Minibinder design against the transcriptional regulator CtsR

Target, CtsR from Eubacteriales: MGNLADRIEEYLKRILEQTSEGYIILQRSELAGEFSCVPSQINYVLDTRFTIERGYLVESRRGGGGYLRIIRLGLGLEGEYQQVMRQLIGEQLSRDRSYGLVERLVDEDLVTAREAALIKSVLSKDALGGEFRDWDVLRARLMKTILTTLSRDDLL

Starting binder, 68 residues: MSDDDDDDDDEWEVYGVDTESPEVGFFAIFYAVQLLRSGEPRSIRVARRIARAFKDNPIFMDALRRFR

Predicted starting complex, target first:
Amino acid sequence: MGNLADRIEEYLKRILEQTSEGYIILQRSELAGEFSCVPSQINYVLDTRFTIERGYLVESRRGGGGYLRIIRLGLGLEGEYQQVMRQLIGEQLSRDRSYGLVERLVDEDLVTAREAALIKSVLSKDALGGEFRDWDVLRARLMKTILTTLSRDDLL
Amino acid sequence: MSDDDDDDDDEWEVYGVDTESPEVGFFAIFYAVQLLRSGEPRSIRVARRIARAFKDNPIFMDALRRFR
Repeated sequence: MGNLADRIEEYLKRILEQTSEGYIILQRSELAGEFSCVPSQINYVLDTRFTIERGYLVESRRGGGGYLRIIRLGLGLEGEYQQVMRQLIGEQLSRDRSYGLVERLVDEDLVTAREAALIKSVLSKDALGGEFRDWDVLRARLMKTILTTLSRDDLL
Repeated sequence: MSDDDDDDDDEWEVYGVDTESPEVGFFAIFYAVQLLRSGEPRSIRVARRIARAFKDNPIFMDALRRFR
């Protein structure tokens, strides 16, 4: 049992997985009709569930008509994921960015939800009680270590 | 014509994306770099669409230059 937004999200993700093109085109009013809801409910799902942070790019067709294109950004990228993350982290990593990266690891099935909760707990605390700059630097180092550990084939 | 695939960008524009946000720019570059490194033509086209949308985002553009 899920709420309406969850049902719409699951439906869209399912048809995205079935296409070989990595995107779908839909009309907002047609989708709202399919779920017996108003277009603002479709907008809510797009705004909260289909974001760049979650690996999606949504586009609107110019000239109206209510046409949308949803592009899955992560298709075919699984082998490069940790390497690119390490390169982008740099020397400092904010709490919000670290949480976003951990969520991407969950979405890509690289960590379990339990592992994500543990990692976020470690990244959210300053065990040494240091300055703000120390936290962002430590957080960057910890996240890079986690990513390196996740890419080792001999860990288990 | 196959060369006209790039004209598709004029028909579509990003929806619901704060292209000036530093946090959104960070995740946009994350995906754009992965798509470019894949080498797949479709992925490269998607990366170009992201880059067009974020052309005025300093976090995105600075990082993109560093990843050359």

The site had two parts. The binder's first strand ran along target Val58 to Arg62, pairing backbone to backbone. Its second helix lay across target Ile52, Glu53 and a helical surface that included Tyr81, Val84, Met85, Leu88, Arg97 and Leu101. All structures and binding effects described here were computed, and none was measured.

Every change was made in the binder and compared with the current lead, initially the starting design.

1. Glu13→Pro/Phe27→Tyr was computed to be unfavorable. Pro13 kept the strand's hydrogen bond to target Ser60 but gave up a salt bridge to Arg62, and the preceding binder loop lost its backbone bonds to that arginine. Tyr27, on the second helix, no longer reached target Leu101.

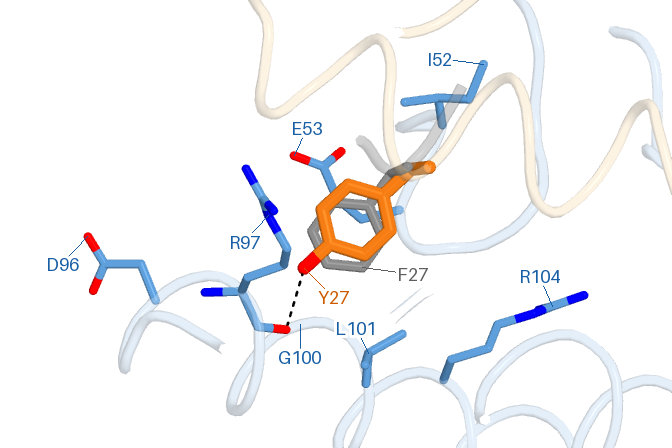
Phe27→Tyr near target Glu53, Gly100 and Leu101, with the old side chain gray, the new one orange and target residues blue. Only one of the repeated predictions is pictured each time, with dashes for its possible hydrogen bonds; some don't hold up in repeat predictions, and the text doesn't count them.

2. Ala28→Phe/Arg42→Gly made the design far less likely to bind, by the model, and no reliable complex emerged. Ala28, on the second helix, had rested against target Ile52, where a ring may not fit. Arg42 had only grazed the target, although glycine could have weakened the binder's third helix.

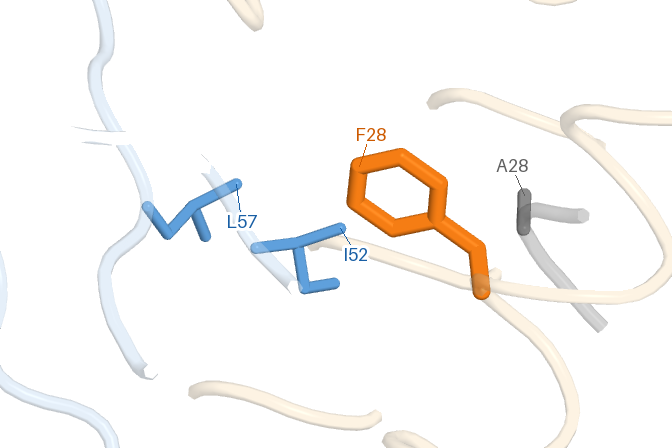
Ala28→Phe beside target Ile52 and Leu57.

3. With Ala28→Leu/Phe54→Tyr, predicted affinity decreased sharply, again without a dependable binding mode. Both original residues had touched target Ile52. Added bulk at position 28 and a new hydroxyl at 54 may each have disturbed this nonpolar contact.

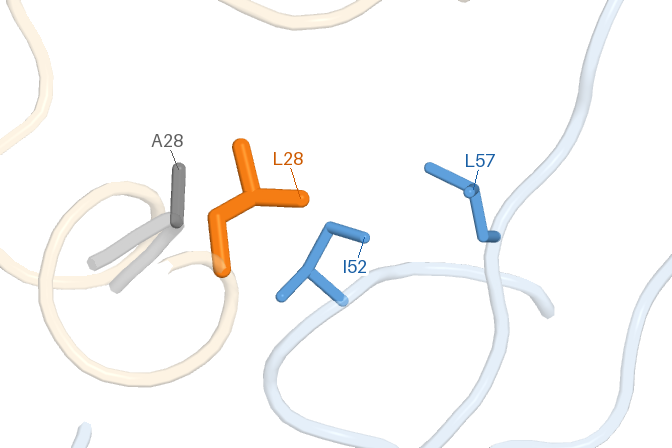
Ala28→Leu beside target Ile52 and Leu57.

4. Phe30→Trp/Tyr31→Phe was predicted to destabilize the complex. In the middle of the second helix, Trp30 gained target Leu101 but left Tyr81 and Val84, perhaps fitting this hydrophobic patch less well. Phe31 kept its neighbors and added target Gly74 and Arg104, but had no hydroxyl for hydrogen bonding.

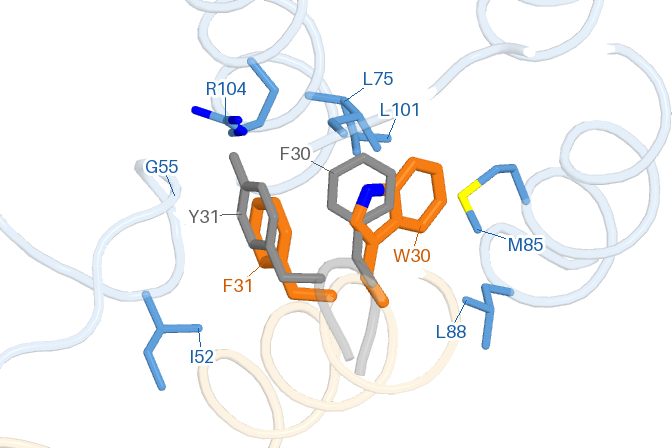
Phe30→Trp/Tyr31→Phe among target Ile52, Gly55, Met85, Leu88 and Leu101.

5. Predicted affinity increased with Trp12→Tyr/Phe27→Trp, and this design became the current lead. Tyr12 covered less of the target's strands, keeping Glu59 to Arg61 and Arg69. Trp27 retained the phenylalanine's contacts and extended to target Ile52 and Arg104, while binder Tyr31 gained a hydrogen bond to the backbone of target Glu53. The broader ring at 27 offered a plausible explanation, though neither change was tested alone.

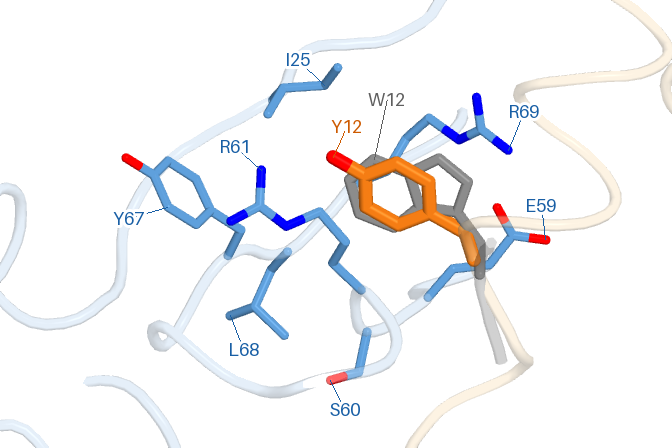
Trp12→Tyr over target Glu59, Ser60, Arg61 and Arg69.

6. Glu11→Gly/Phe30→His was predicted to be severely damaging. Gly11, just before the strand, kept its backbone bond to target Arg62 but lost the salt bridge to Arg61. His30 touched only target Val84, whereas phenylalanine had also reached Tyr81, Met85 and Leu88. A polar ring probably suited that greasy surface poorly.

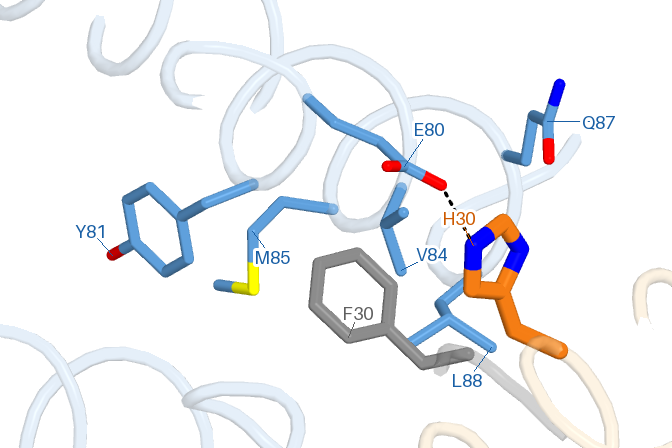
Phe30→His facing target Tyr81, Val84, Met85 and Leu88.

7. Tyr12→Leu/Phe26→His was computed to be highly unfavorable. Leu12 no longer reached target Arg69. On the second helix, His26 stayed beside target Arg97 but let go of Leu88 and Leu101. Both positions lost coverage, and histidine probably shielded the two leucines less well than phenylalanine had.

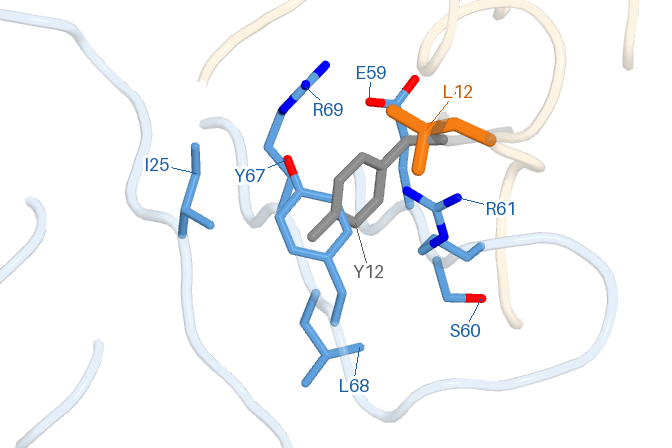
Tyr12→Leu near target Glu59, Ser60, Arg61 and Arg69.

8. Trp27→Leu/Arg37→Leu was predicted to destabilize the complex substantially. Leu27 retained only target Glu53, apparently too small to span Ile52, Gly100, Leu101 and Arg104 as the indole had. Near the end of the same helix, Leu37 met target Tyr81, replacing the arginine's faint contacts around Glu80.

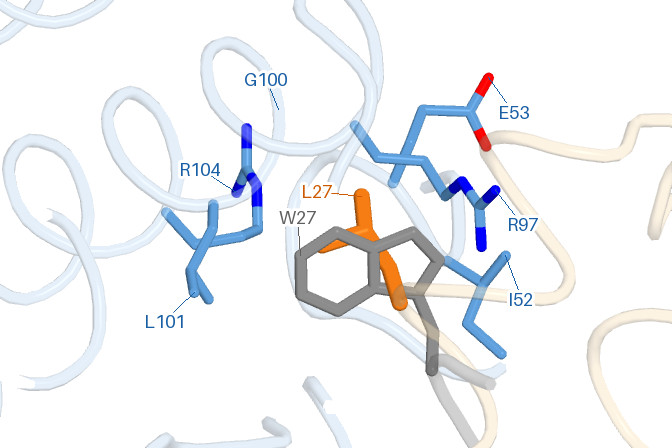
Trp27→Leu among target Ile52, Glu53, Gly100, Leu101 and Arg104.

9. After Phe26→Arg/Trp27→Asp, the design was much less likely to bind, by the model. Arg26 found no stable partner where phenylalanine had covered target Leu88, Arg97 and Leu101. Asp27 formed a salt bridge with target Arg97 but also sat near the like charge of Glu53. One ion pair apparently could not replace two aromatic surfaces.

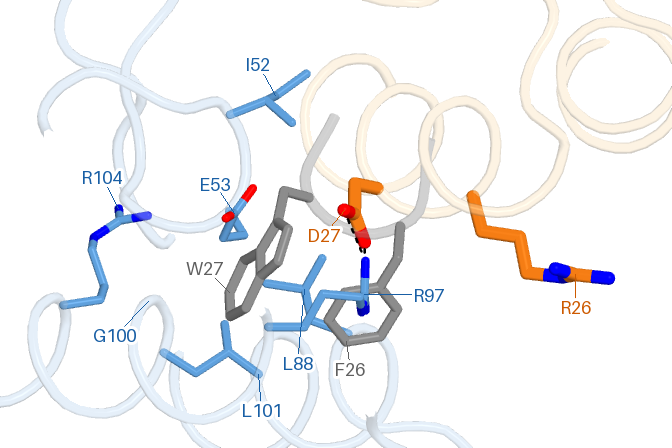
Phe26→Arg/Trp27→Asp near target Glu53, Leu88, Arg97 and Leu101.

10. Phe26→Met/Ala28→Tyr brought a large decrease in predicted affinity. Flexible Met26 held only target Leu101, losing Leu88 and Arg97. Tyr28 reached target Ile52 and Leu57, but binder Tyr31 lost its bond to the backbone of target Glu53. As in trials 2 and 3, bulk at 28 may have kept the helix from seating properly.

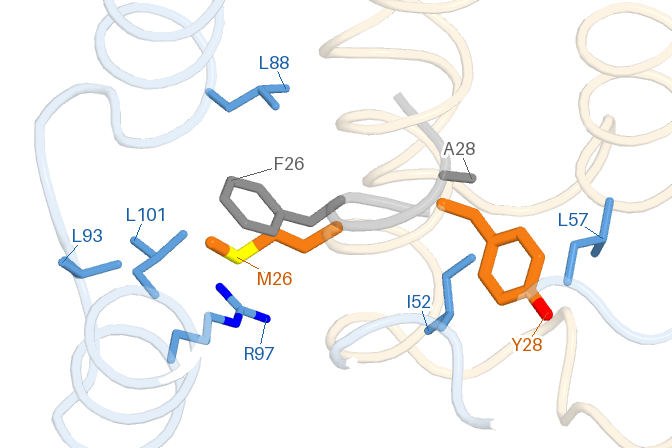
Phe26→Met/Ala28→Tyr near target Ile52, Leu57, Leu88 and Leu101.

11. Trp27→Leu/Arg66→Asn was predicted to be very damaging. Leu27 touched target Ile52 and Glu53 but fell short of Gly100, Leu101 and Arg104. Asn66, on the fourth helix, made no lasting contact. Since Arg66 had only brushed the target, the missing indole was the likelier cause.

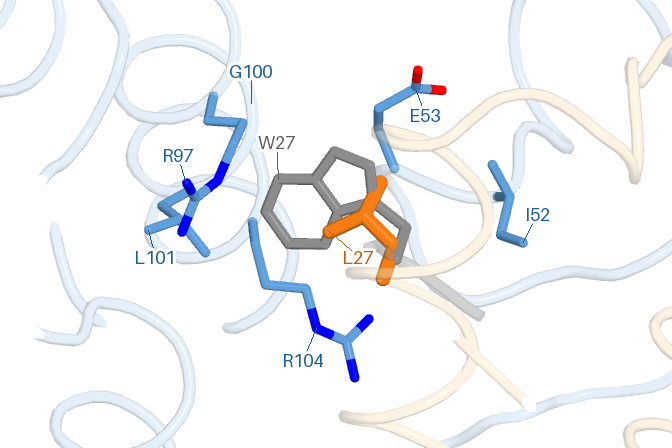
Trp27→Leu near target Ile52, Glu53, Leu101 and Arg104.

12. Glu13→Leu/Trp27→Lys was computed to be strongly unfavorable, and the binder could not be placed with confidence. Leucine removed the charge that had paired with target Arg62. Lysine replaced the broad ring with a positive charge that may have been unwelcome near target Leu101 and Arg104.

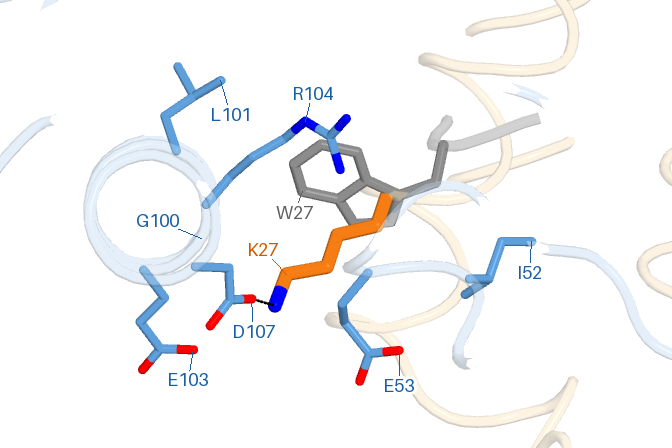
Trp27→Lys near target Glu53, Leu101 and Arg104.

13. Glu13→Tyr/Val17→Phe was predicted to be tolerated, with little difference either way, so the current lead stayed. Tyr13 lost the salt bridge to target Arg62 but lay against that residue and kept the backbone bond to Ser60. In the loop after the strand, Phe17 met target Ile52 and Leu57, where valine had made scant contact. Either the salt bridge was dispensable or the new packing offset its loss.

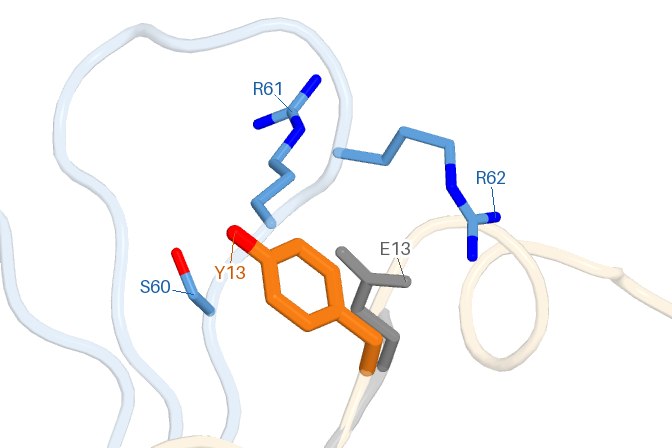
Glu13→Tyr beside target Ser60, Arg61 and Arg62.

14. Val17→Leu/Phe26→Trp was predicted to stabilize the complex and became the current lead. Leu17 settled against target Ile52. Trp26 kept target Arg97 and Leu101, added Leu93 and formed a hydrogen bond to the backbone of Leu88, something phenylalanine's ring could not do. Binder Tyr31 also gained a hydrogen bond to target Arg104. Either change, or both, may have helped.

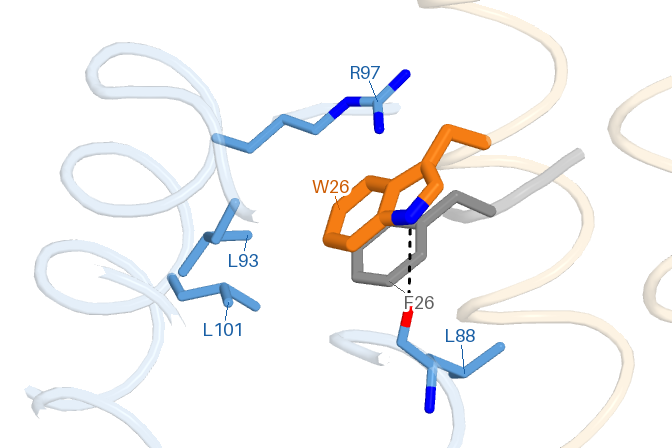
Phe26→Trp among target Leu88, Leu93, Arg97 and Leu101.

15. Predicted affinity decreased steeply with Arg37→Ser/Ile50→Trp. In the current lead, Arg37 formed a salt bridge with target Glu80 and leaned on Val84; Ser37 lost both and touched Tyr81 instead. On the third helix, Trp50 added target Ile52 to the existing Leu57 contact. The lost ion pair or crowding by the indole could have been responsible.

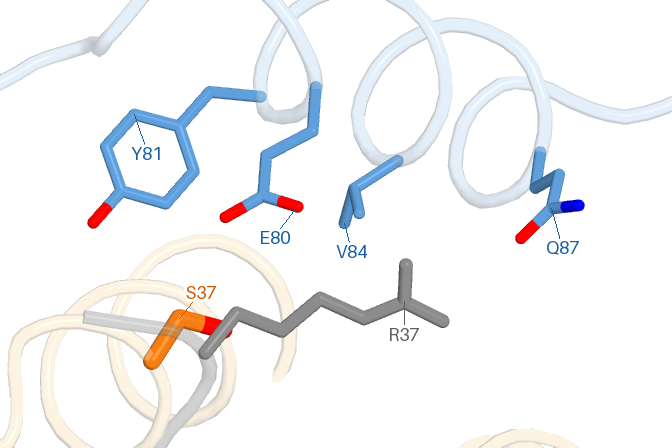
Arg37→Ser near target Glu80, Tyr81 and Val84.

16. Phe30→Leu/Val33→Leu was predicted to be advantageous and was carried forward as the current lead. Leu30 gave up target Leu101 but kept Leu75, Met85 and Leu88. One helical turn along, Leu33 reached target Leu88 as well as Val84. Binder Trp26, Trp27 and Tyr31 also gained contacts, suggesting that the two leucines together let the helix sit more snugly.

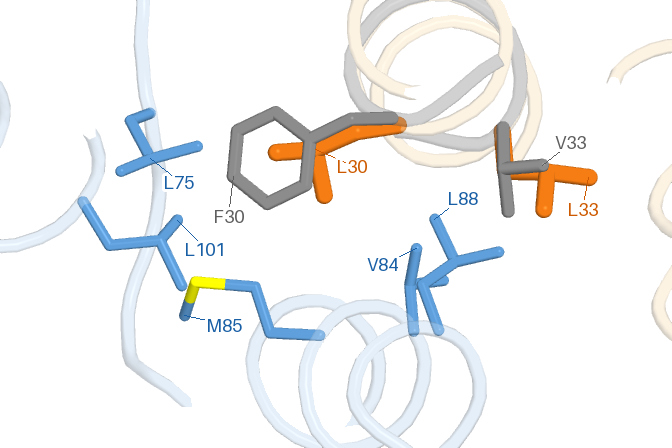
Phe30→Leu/Val33→Leu against target Leu75, Val84, Met85 and Leu88.

17. Glu23→Lys/Ile50→Arg left the design far less likely to bind, by the model, with no credible complex. Glu23, early in the second helix, had formed a salt bridge with target Arg97, which lysine would be expected to repel. Arg50 put a charge where isoleucine had met the nonpolar target Leu57.

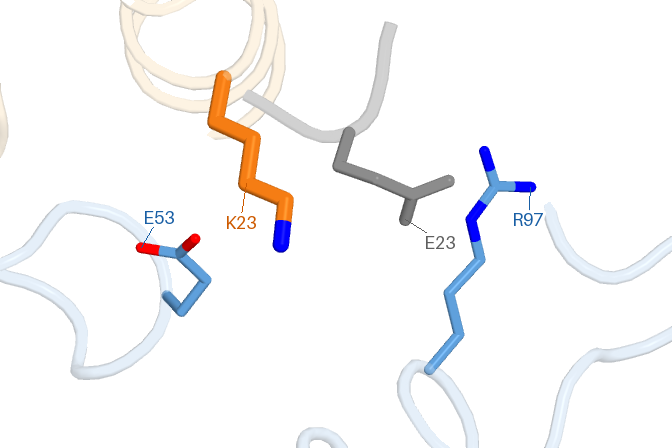
Glu23→Lys near target Glu53 and Arg97, with the variant laid onto the earlier design's pose.

18. Tyr12→Trp/Trp27→Leu was computed to be markedly unfavorable. Trp12 regained its original contacts with target Ile25, Tyr67 and Leu68. Leu27 again held only target Glu53, and binder Tyr31 lost its bonds to the backbone of target Ile52 and Glu53. Wider coverage at the strand apparently could not make up for the losses along the helix.

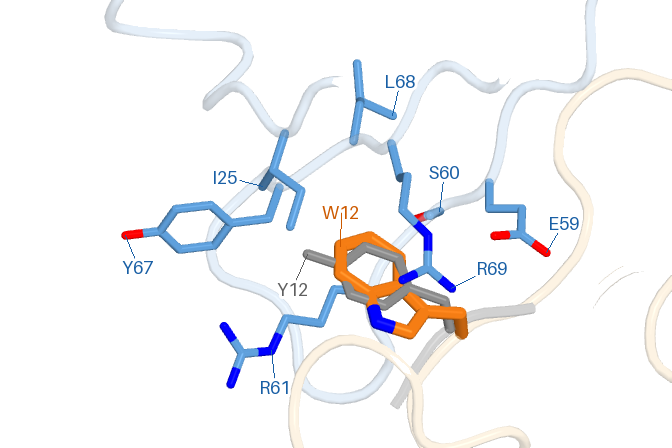
Tyr12→Trp over target Ile25, Arg61, Tyr67, Leu68 and Arg69.

19. Tyr12→Glu/Arg37→Tyr was predicted to be damaging. Glu12 traded the ring's packing for a salt bridge with target Arg61, at the price of lying near the negative Glu59. Tyr37 kept the arginine's contacts with target Glu80, Tyr81 and Val84 but could not form its salt bridge. Both exchanges may have contributed.

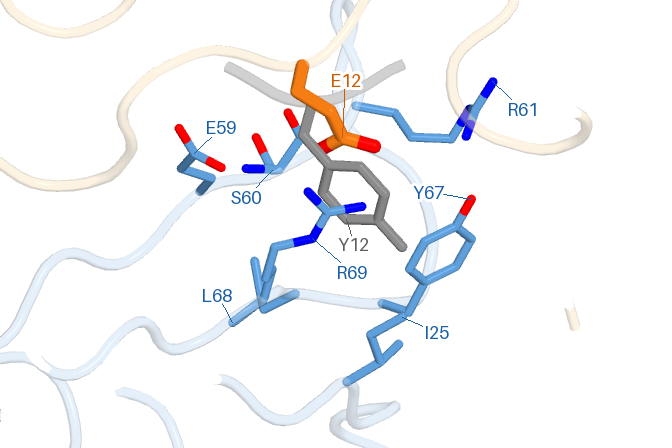
Tyr12→Glu near target Glu59, Arg61 and Arg69.

The best design was that of trial 16, carrying Trp12→Tyr/Val17→Leu/Phe26→Trp/Phe27→Trp/Phe30→Leu/Val33→Leu. It had a confidently modelled interface and was predicted to bind far better than the starting design.

Final binder: MSDDDDDDDDEYEVYGLDTESPEVGWWAILYALQLLRSGEPRSIRVARRIARAFKDNPIFMDALRRFR

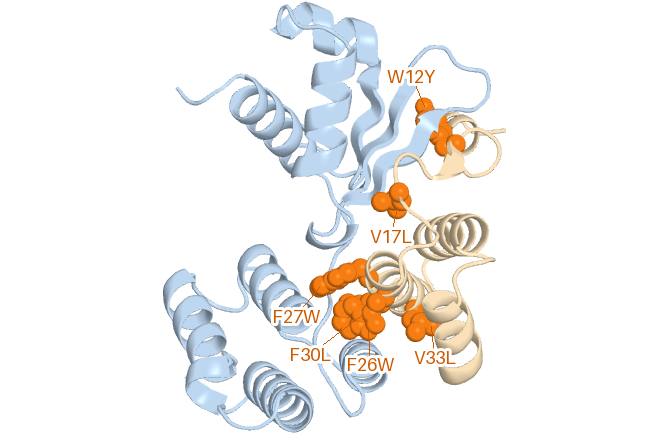
The whole final complex, with the target pale blue, the binder pale orange and side chains that differ from the start as orange spheres.

Because changes came in pairs, preferences at single positions remained inferences. The predictions favored a hydrophobic second helix in the binder, with Trp26 against target Leu88, Leu93, Arg97 and Leu101, and Trp27 spanning target Glu53 to Arg104. Leucines at binder positions 30 and 33 suited the patch around target Val84, Met85 and Leu88, and Tyr31 supplied hydrogen bonds to the target backbone and Arg104. Along the strand, the predictions favored intact backbone pairing, an aromatic residue at 12 and a nonpolar one such as leucine at 17, next to target Ile52. At the edges, they favored keeping binder Glu23 opposite target Arg97 and binder Arg37 opposite target Glu80.

Designs fared poorly in the predictions when they carried smaller or charged side chains in place of the aromatics at binder positions 26 and 27, bulky replacements for Ala28, histidine or tryptophan at 30, proline at 13, or tryptophan or arginine in place of Ile50.